Side-chain replacements in a minibinder for an anti-sigma factor antagonist

The target was an anti-sigma factor antagonist from Bacteria candidate phyla.

Target sequence: MRFTVEIRDGVLLVSLLADLTFDWFMEFDEQIRQALAPQVTHGILDLSRAHHLDSSGLGVIARLHRDLKARGGGLILAGVVPPIDNLLQMVGFHHHLRMYPTLEEALATLRLAPRTPQN

Starting binder sequence: SPFFFFIPPGMSKDEIVKTANEMIEELEEKGKMSKKEIKKLRKIVKKYKKTGNVKDLFLIIAIILINL

This is the structural model for those sequences.
Amino acid sequence: MRFTVEIRDGVLLVSLLADLTFDWFMEFDEQIRQALAPQVTHGILDLSRAHHLDSSGLGVIARLHRDLKARGGGLILAGVVPPIDNLLQMVGFHHHLRMYPTLEEALATLRLAPRTPQN
Amino acid sequence: SPFFFFIPPGMSKDEIVKTANEMIEELEEKGKMSKKEIKKLRKIVKKYKKTGNVKDLFLIIAIILINL
Repeated sequence: MRFTVEIRDGVLLVSLLADLTFDWFMEFDEQIRQALAPQVTHGILDLSRAHHLDSSGLGVIARLHRDLKARGGGLILAGVVPPIDNLLQMVGFHHHLRMYPTLEEALATLRLAPRTPQN
Repeated sequence: SPFFFFIPPGMSKDEIVKTANEMIEELEEKGKMSKKEIKKLRKIVKKYKKTGNVKDLFLIIAIILINL
């Protein structure tokens, strides 16, 4: 399994378990769109288990953010630490998406409870 | 536009470059990106035009889309 998806209190929660790359970015994009219920306006993408993003991963992140913005919300990035932080800044994503070093901080911005300890 | 995310088969490199340049002009005209950012993006488009490298194409798409 390369990622997880859930809807919690109307928020899309996605966690990467591997690097989002050309190998599977289309499957990821398709499954996220299938999971995206009409009432969902905000999402959190947890990058804490990814070590690298390529341009396909950046493209999917941008598309998901635009989709959520069209609904009145947006995408928040969690687990944003070097080197991924440096990459996102180099391509200018920090001007458009809120980014946090931890999932806990990202959850707090949307008033979601912390994940259960079994994670 | 949604079709920029995943360029369908059959769209030529020249058509992609032309569309990208048109969108870059719009972003610059509307002040959506700094001059430094625009210059950088135009360099990536020129590289894509020369090489056809799909990684450069997806980078162009990501940068345009996040700035729309």

All structures here were computed rather than measured, so every effect on binding is a prediction.

The first mutant carried F6S, in a binder loop where phenylalanine lay against target F25, D29 and R63. It came out about level with the starting design in the prediction, and the start remained the reference, the best design so far. Serine made no lasting contact with the target, which suggested that the ring had contributed little overall.

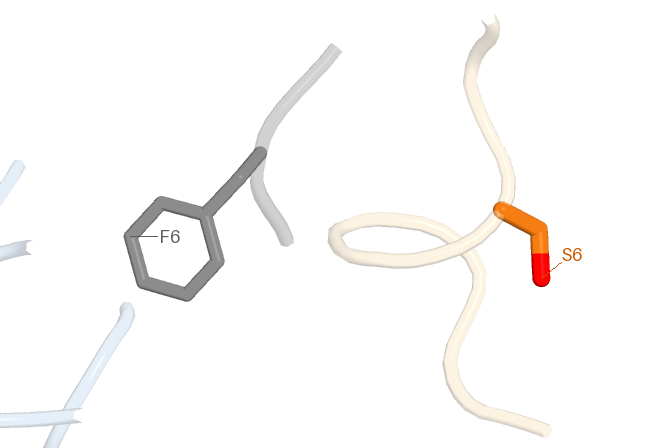
F6S, with the old binder laid onto the new pose, the old side chain gray and the new one orange; target residues, otherwise blue, are too distant to appear. In every panel, a dashed line is a polar contact in that particular model; the discussion ignores those that don't recur across predictions.

I61Y replaced an isoleucine in binder helix 3 that had no stable contact with the target. This mutant outperformed the reference in silico by a wide margin and took its place. The tyrosine rested on target G59, while binder F5 lost its contact with target R63. Glycine has no side chain, so it probably left an open patch on the target helix that a long, flat residue could reach and cover.

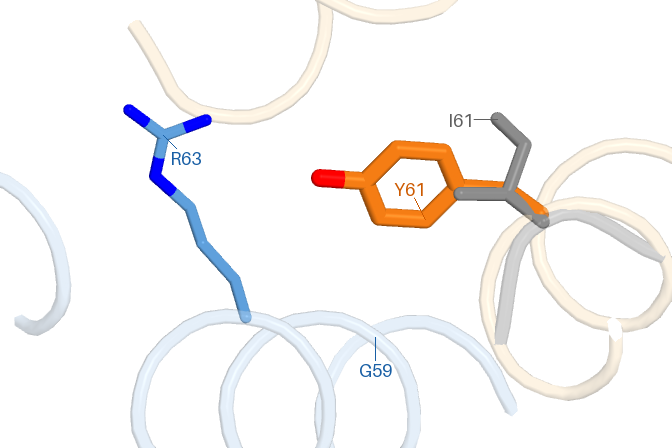
I61Y, shown with target G59 and R63.

S1L+I66Q changed the binder's first residue, which had no regular partner, and a helix 3 isoleucine nestled among target A62, H65, F93, H96 and L97, its backbone hydrogen-bonded to H96. The pair came out far behind in the prediction, and the binder could not be placed reliably. A polar amide in a largely hydrophobic pocket was the likelier cause, although the replacements were not tested separately.

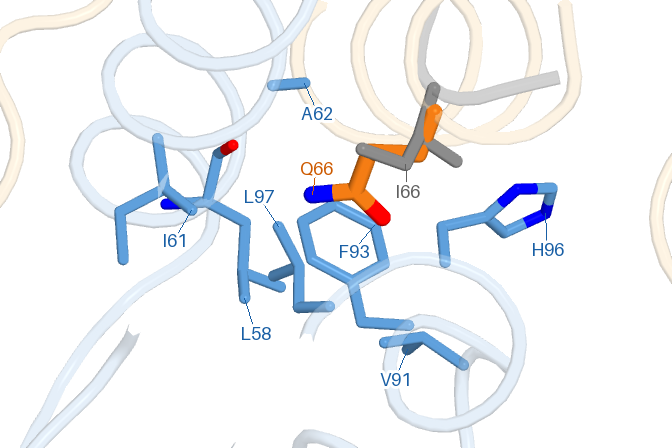
I66Q, with the mutant laid onto the earlier pose near target L58, A62, F93, H96 and L97.

F58R put arginine in binder helix 3 where phenylalanine had touched target F22, F25 and S55. In silico it underperformed badly. Arginine reached F22, S55 and S56 and hydrogen-bonded to S56, but no longer met F25. Binder K55 also lost its packing against target F22, as did binder A62 against target F93. A flexible, charged chain apparently made a poor substitute for a ring beside the target's phenylalanines.

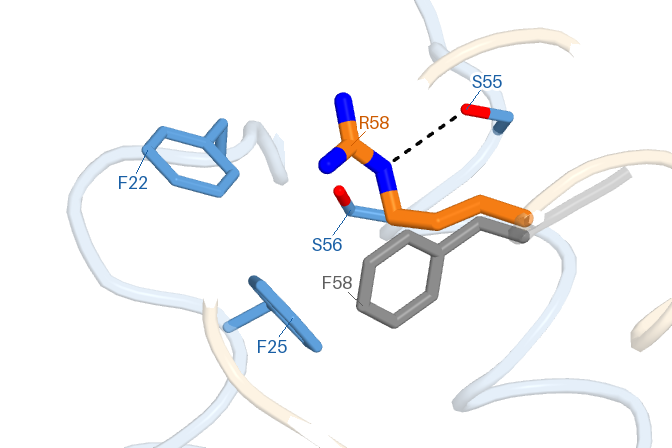
F58R, shown with target F22, F25, S55 and S56.

L65V shortened a binder helix 3 residue that leaned on target A62, R63 and R66. The mutant came out ahead in the prediction and became the reference, now carrying I61Y+L65V. Valine kept the contacts with A62 and R66 and gave up R63. The smaller side chain may have sat more comfortably against the target helix, but the contacts alone did not explain the gain.

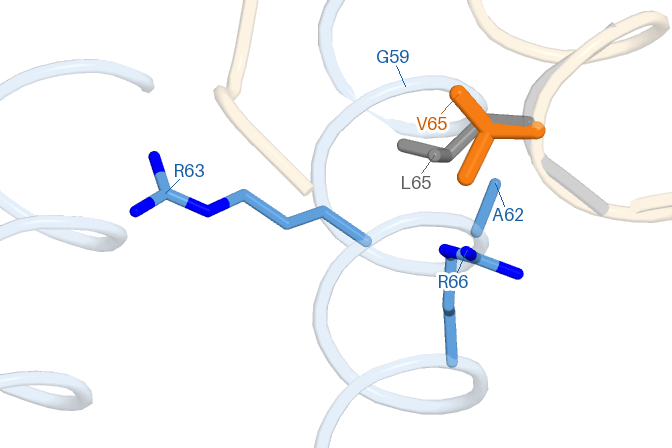
L65V, shown with target G59, A62, R63 and R66.

F3W+F58Q altered a binder loop residue with no persistent target contact and the ring that now lay against target F22, F25, S55 and S56. The prediction put this mutant far behind. W3 found no partner, and Q58 touched only the serines, hydrogen-bonding to S55. Binder V54 and K55 lost target F22, though binder P2 gained target R63. Loss of aromatic packing was again a plausible cause, but the tryptophan could have shared the blame.

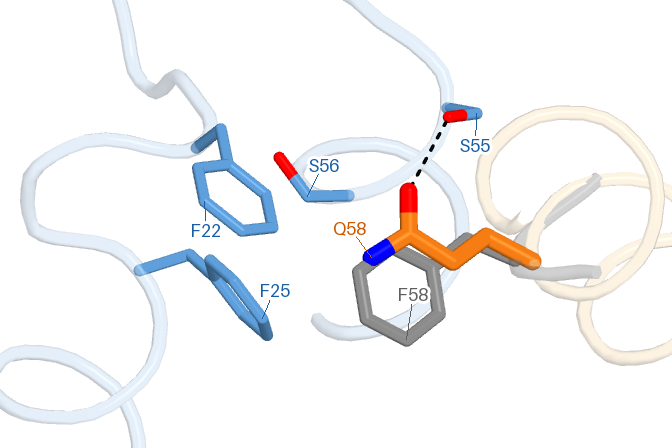
F58Q, shown with target F22, F25, S55 and S56.

F58H+I66H placed histidine at two binder sites, one facing target F22 and F25, the other occupying the pocket around target F93, H96 and L97. It underperformed the reference severely in silico, and no dependable binding arrangement emerged. As with S1L+I66Q, a more polar residue at position 66 may have been responsible, though this mutant could not distinguish the effects of the two histidines.

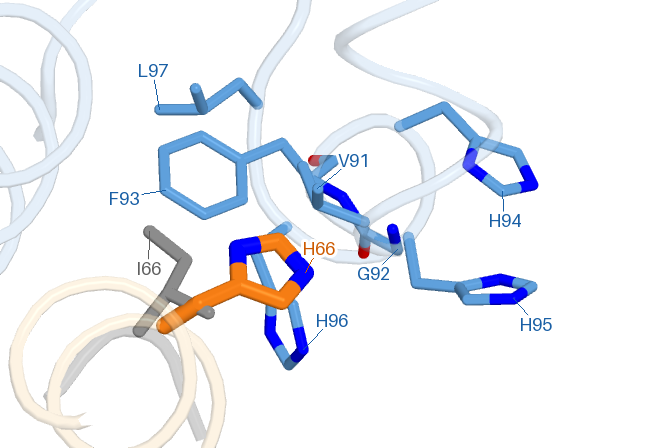
I66H, with the mutant laid onto the earlier pose near target V91 through L97.

F58Y added a hydroxyl to the binder ring that contacted target F22, F25, S55 and S56. The predicted result was essentially a tie, so the reference stood. Tyrosine retained F22, F25 and S55 but not S56. Keeping a ring against both target phenylalanines seemed sufficient, and the hydroxyl offered no evident advantage.

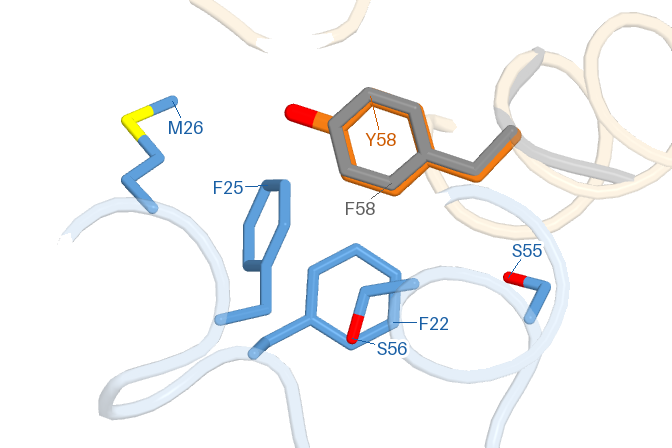
F58Y, shown with target F22, F25, M26, S55 and S56.

K55L+F58H changed the same ring together with a binder lysine one helical turn away, which lay on target F22 and made a backbone hydrogen bond to target S55. The combination outperformed the reference in silico, and both replacements were carried forward. L55 kept the lysine's contacts, while H58 kept those of the phenylalanine and added a hydrogen bond to target S56. Leucine probably offered F22 a better nonpolar surface, and histidine combined a flat ring with a polar group, but this comparison could not divide the credit.

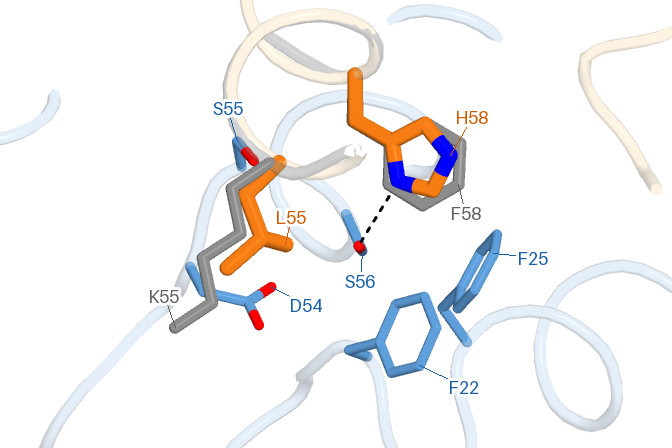
K55L+F58H, shown with target F22, F25, D54, S55 and S56.

L55M+Y61L exchanged the binder leucine on target F22 and the tyrosine over target G59. This mutant came out behind in the prediction. Methionine preserved the leucine's interactions and also lay against target D54 and S55, but L61 had no sustained contact, and binder V54 lost target F22. Uncovering G59 was a reasonable explanation, given the earlier effect of I61Y, although methionine may also have disturbed the packing around F22.

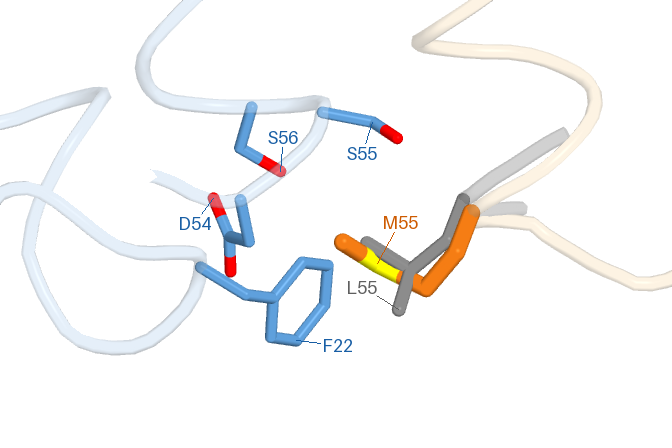
L55M, shown with target F22, D54, S55 and S56.

H58L replaced the binder histidine that touched target F22, F25, S55 and S56 and hydrogen-bonded to S56. It underperformed in silico. Leucine touched the same residues but could not form the hydrogen bond. Since phenylalanine and tyrosine had also served here without that bond, the loss of a flat ring may have mattered as well as the loss of polarity.

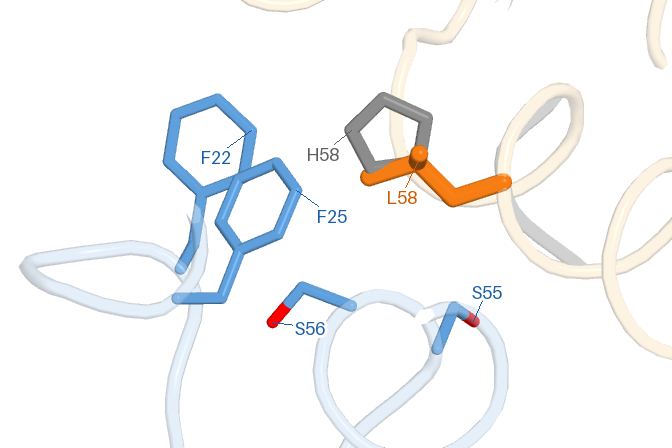
H58L, shown with target F22, F25, S55 and S56.

P2R changed a binder loop proline that, in this reference, sat against target F25, M26 and D29 and made a backbone hydrogen bond to target R63. The mutant was neither clearly ahead nor behind in the prediction, and proline was retained. Arginine held no steady contact, but binder F5 now settled against target F25, G59 and V60. The loop appeared able to trade one set of contacts for another.

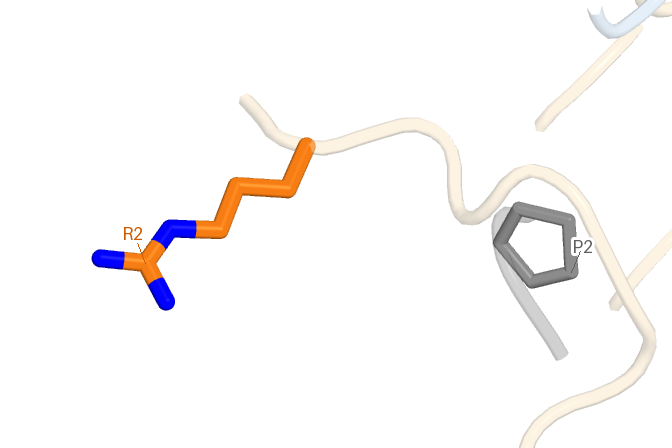
P2R, with the old binder laid onto the new pose and no target residue near enough to be drawn.

L55K restored the binder's original lysine where leucine rested on target F22 and bonded through its backbone to target S55. The reversion came out behind in the prediction. Lysine kept both interactions and even formed a salt bridge with target D54, while binder Y61 gained target R63. This single replacement showed that leucine was preferred in the presence of H58, perhaps because covering F22 with a nonpolar group was worth more than an ion pair competing with water.

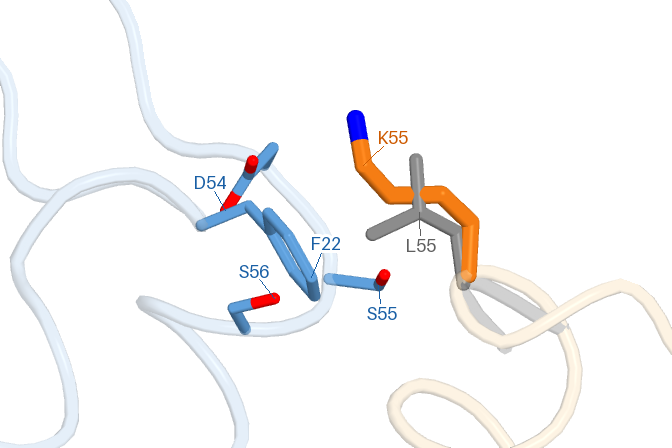
L55K, shown with target F22, D54, S55 and S56.

H58F+I66T replaced the binder histidine beside target F22, F25, S55 and S56, along with the isoleucine in the pocket at target F93. It underperformed by a large margin in silico, and the binder adopted a different pose. F58 now met target S55, L58, V91 and F93, and T66 met target M26. Phenylalanine at 58 had supported the original pose in earlier designs, so the smaller, more polar threonine was the likelier reason for the shift.

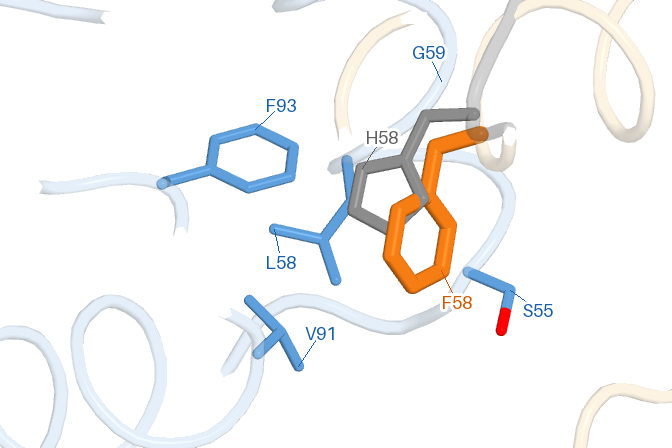
H58F, with the old binder laid onto the new pose near target S55, L58, G59, V91 and F93.

L55K+L68A changed the binder leucine on target F22 and the terminal leucine that lay against target R66. The prediction placed the pair behind the reference. K55 kept only the backbone hydrogen bond to target S55, and A68 merely grazed target K69, while binder F5 gained target F25 and V60. L55K had been unfavorable alone, so any separate cost of shortening residue 68 remained uncertain.

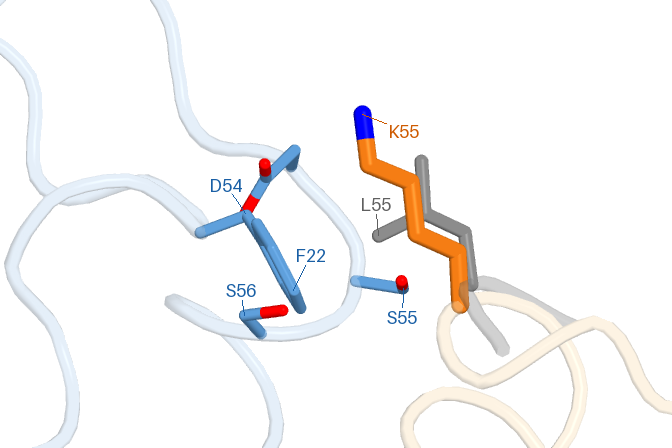
L55K in the L55K+L68A mutant, shown with target F22, D54, S55 and S56.

P2L+L55K replaced the binder proline that contacted target F25, M26, D29 and R63, together with the leucine on target F22. This mutant underperformed in silico and was not kept. L2 held on to F25 and M26 but lost D29 and the backbone bond to R63, while K55 maintained the contacts with target F22 and S55. The lysine could have accounted for the decline, leaving the effect of P2L unresolved.

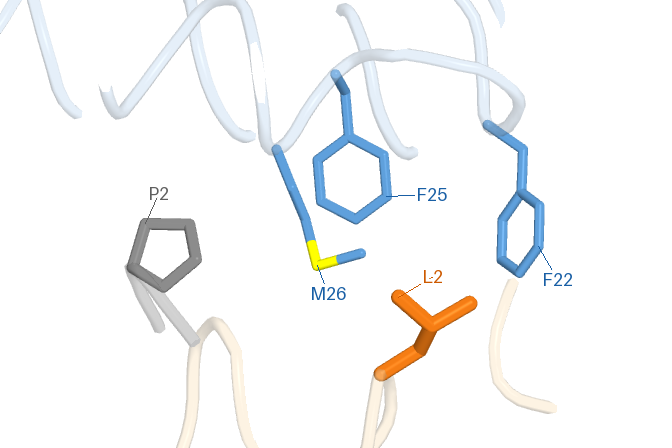
P2L, with the old binder laid onto the new pose near target F22, F25 and M26.

The best design overall carried K55L+F58H+I61Y+L65V. It came out far ahead of the starting binder in the prediction, and its interface was modeled with confidence.

Final binder sequence: SPFFFFIPPGMSKDEIVKTANEMIEELEEKGKMSKKEIKKLRKIVKKYKKTGNVLDLHLIYAIIVINL

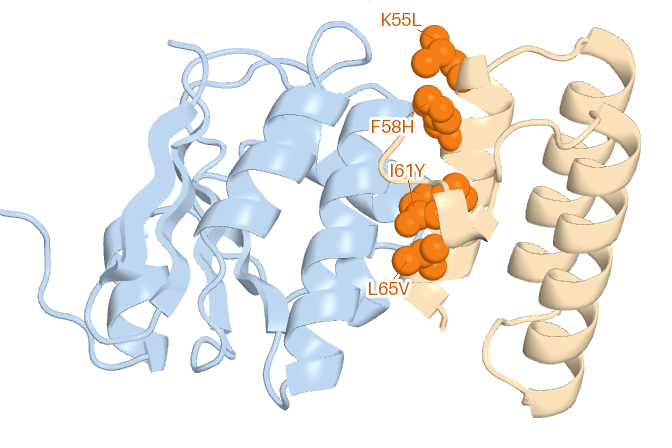
The whole final complex, with the target pale blue, the binder pale orange and the side chains of K55L+F58H+I61Y+L65V as orange spheres.

Taken together, the predictions favored a binder helix spanning two largely hydrophobic sites on the target, one at F22 and F25 and the other around F93, H96 and L97. At the first, they preferred leucine to lysine at binder position 55, even when lysine formed a salt bridge, and a flat ring at position 58. Phenylalanine and tyrosine were comparable there, and histidine added a hydrogen bond to target S56, though its advantage over them was never isolated. Between the sites, tyrosine at binder position 61 covered target G59 and gave the largest predicted gain. At the second site, every reference kept isoleucine at binder position 66, and valine was preferred to leucine at neighboring position 65.

The predictions disfavored arginine or leucine at binder position 58. Glutamine at 58, leucine at 61, and glutamine, histidine or threonine at 66 also looked best avoided, although each was seen only alongside another replacement. Binder loop positions 2 and 6 tolerated the single replacements tried, so the predicted binding seemed to rest mainly on well-fitted aromatic and nonpolar side chains along helix 3.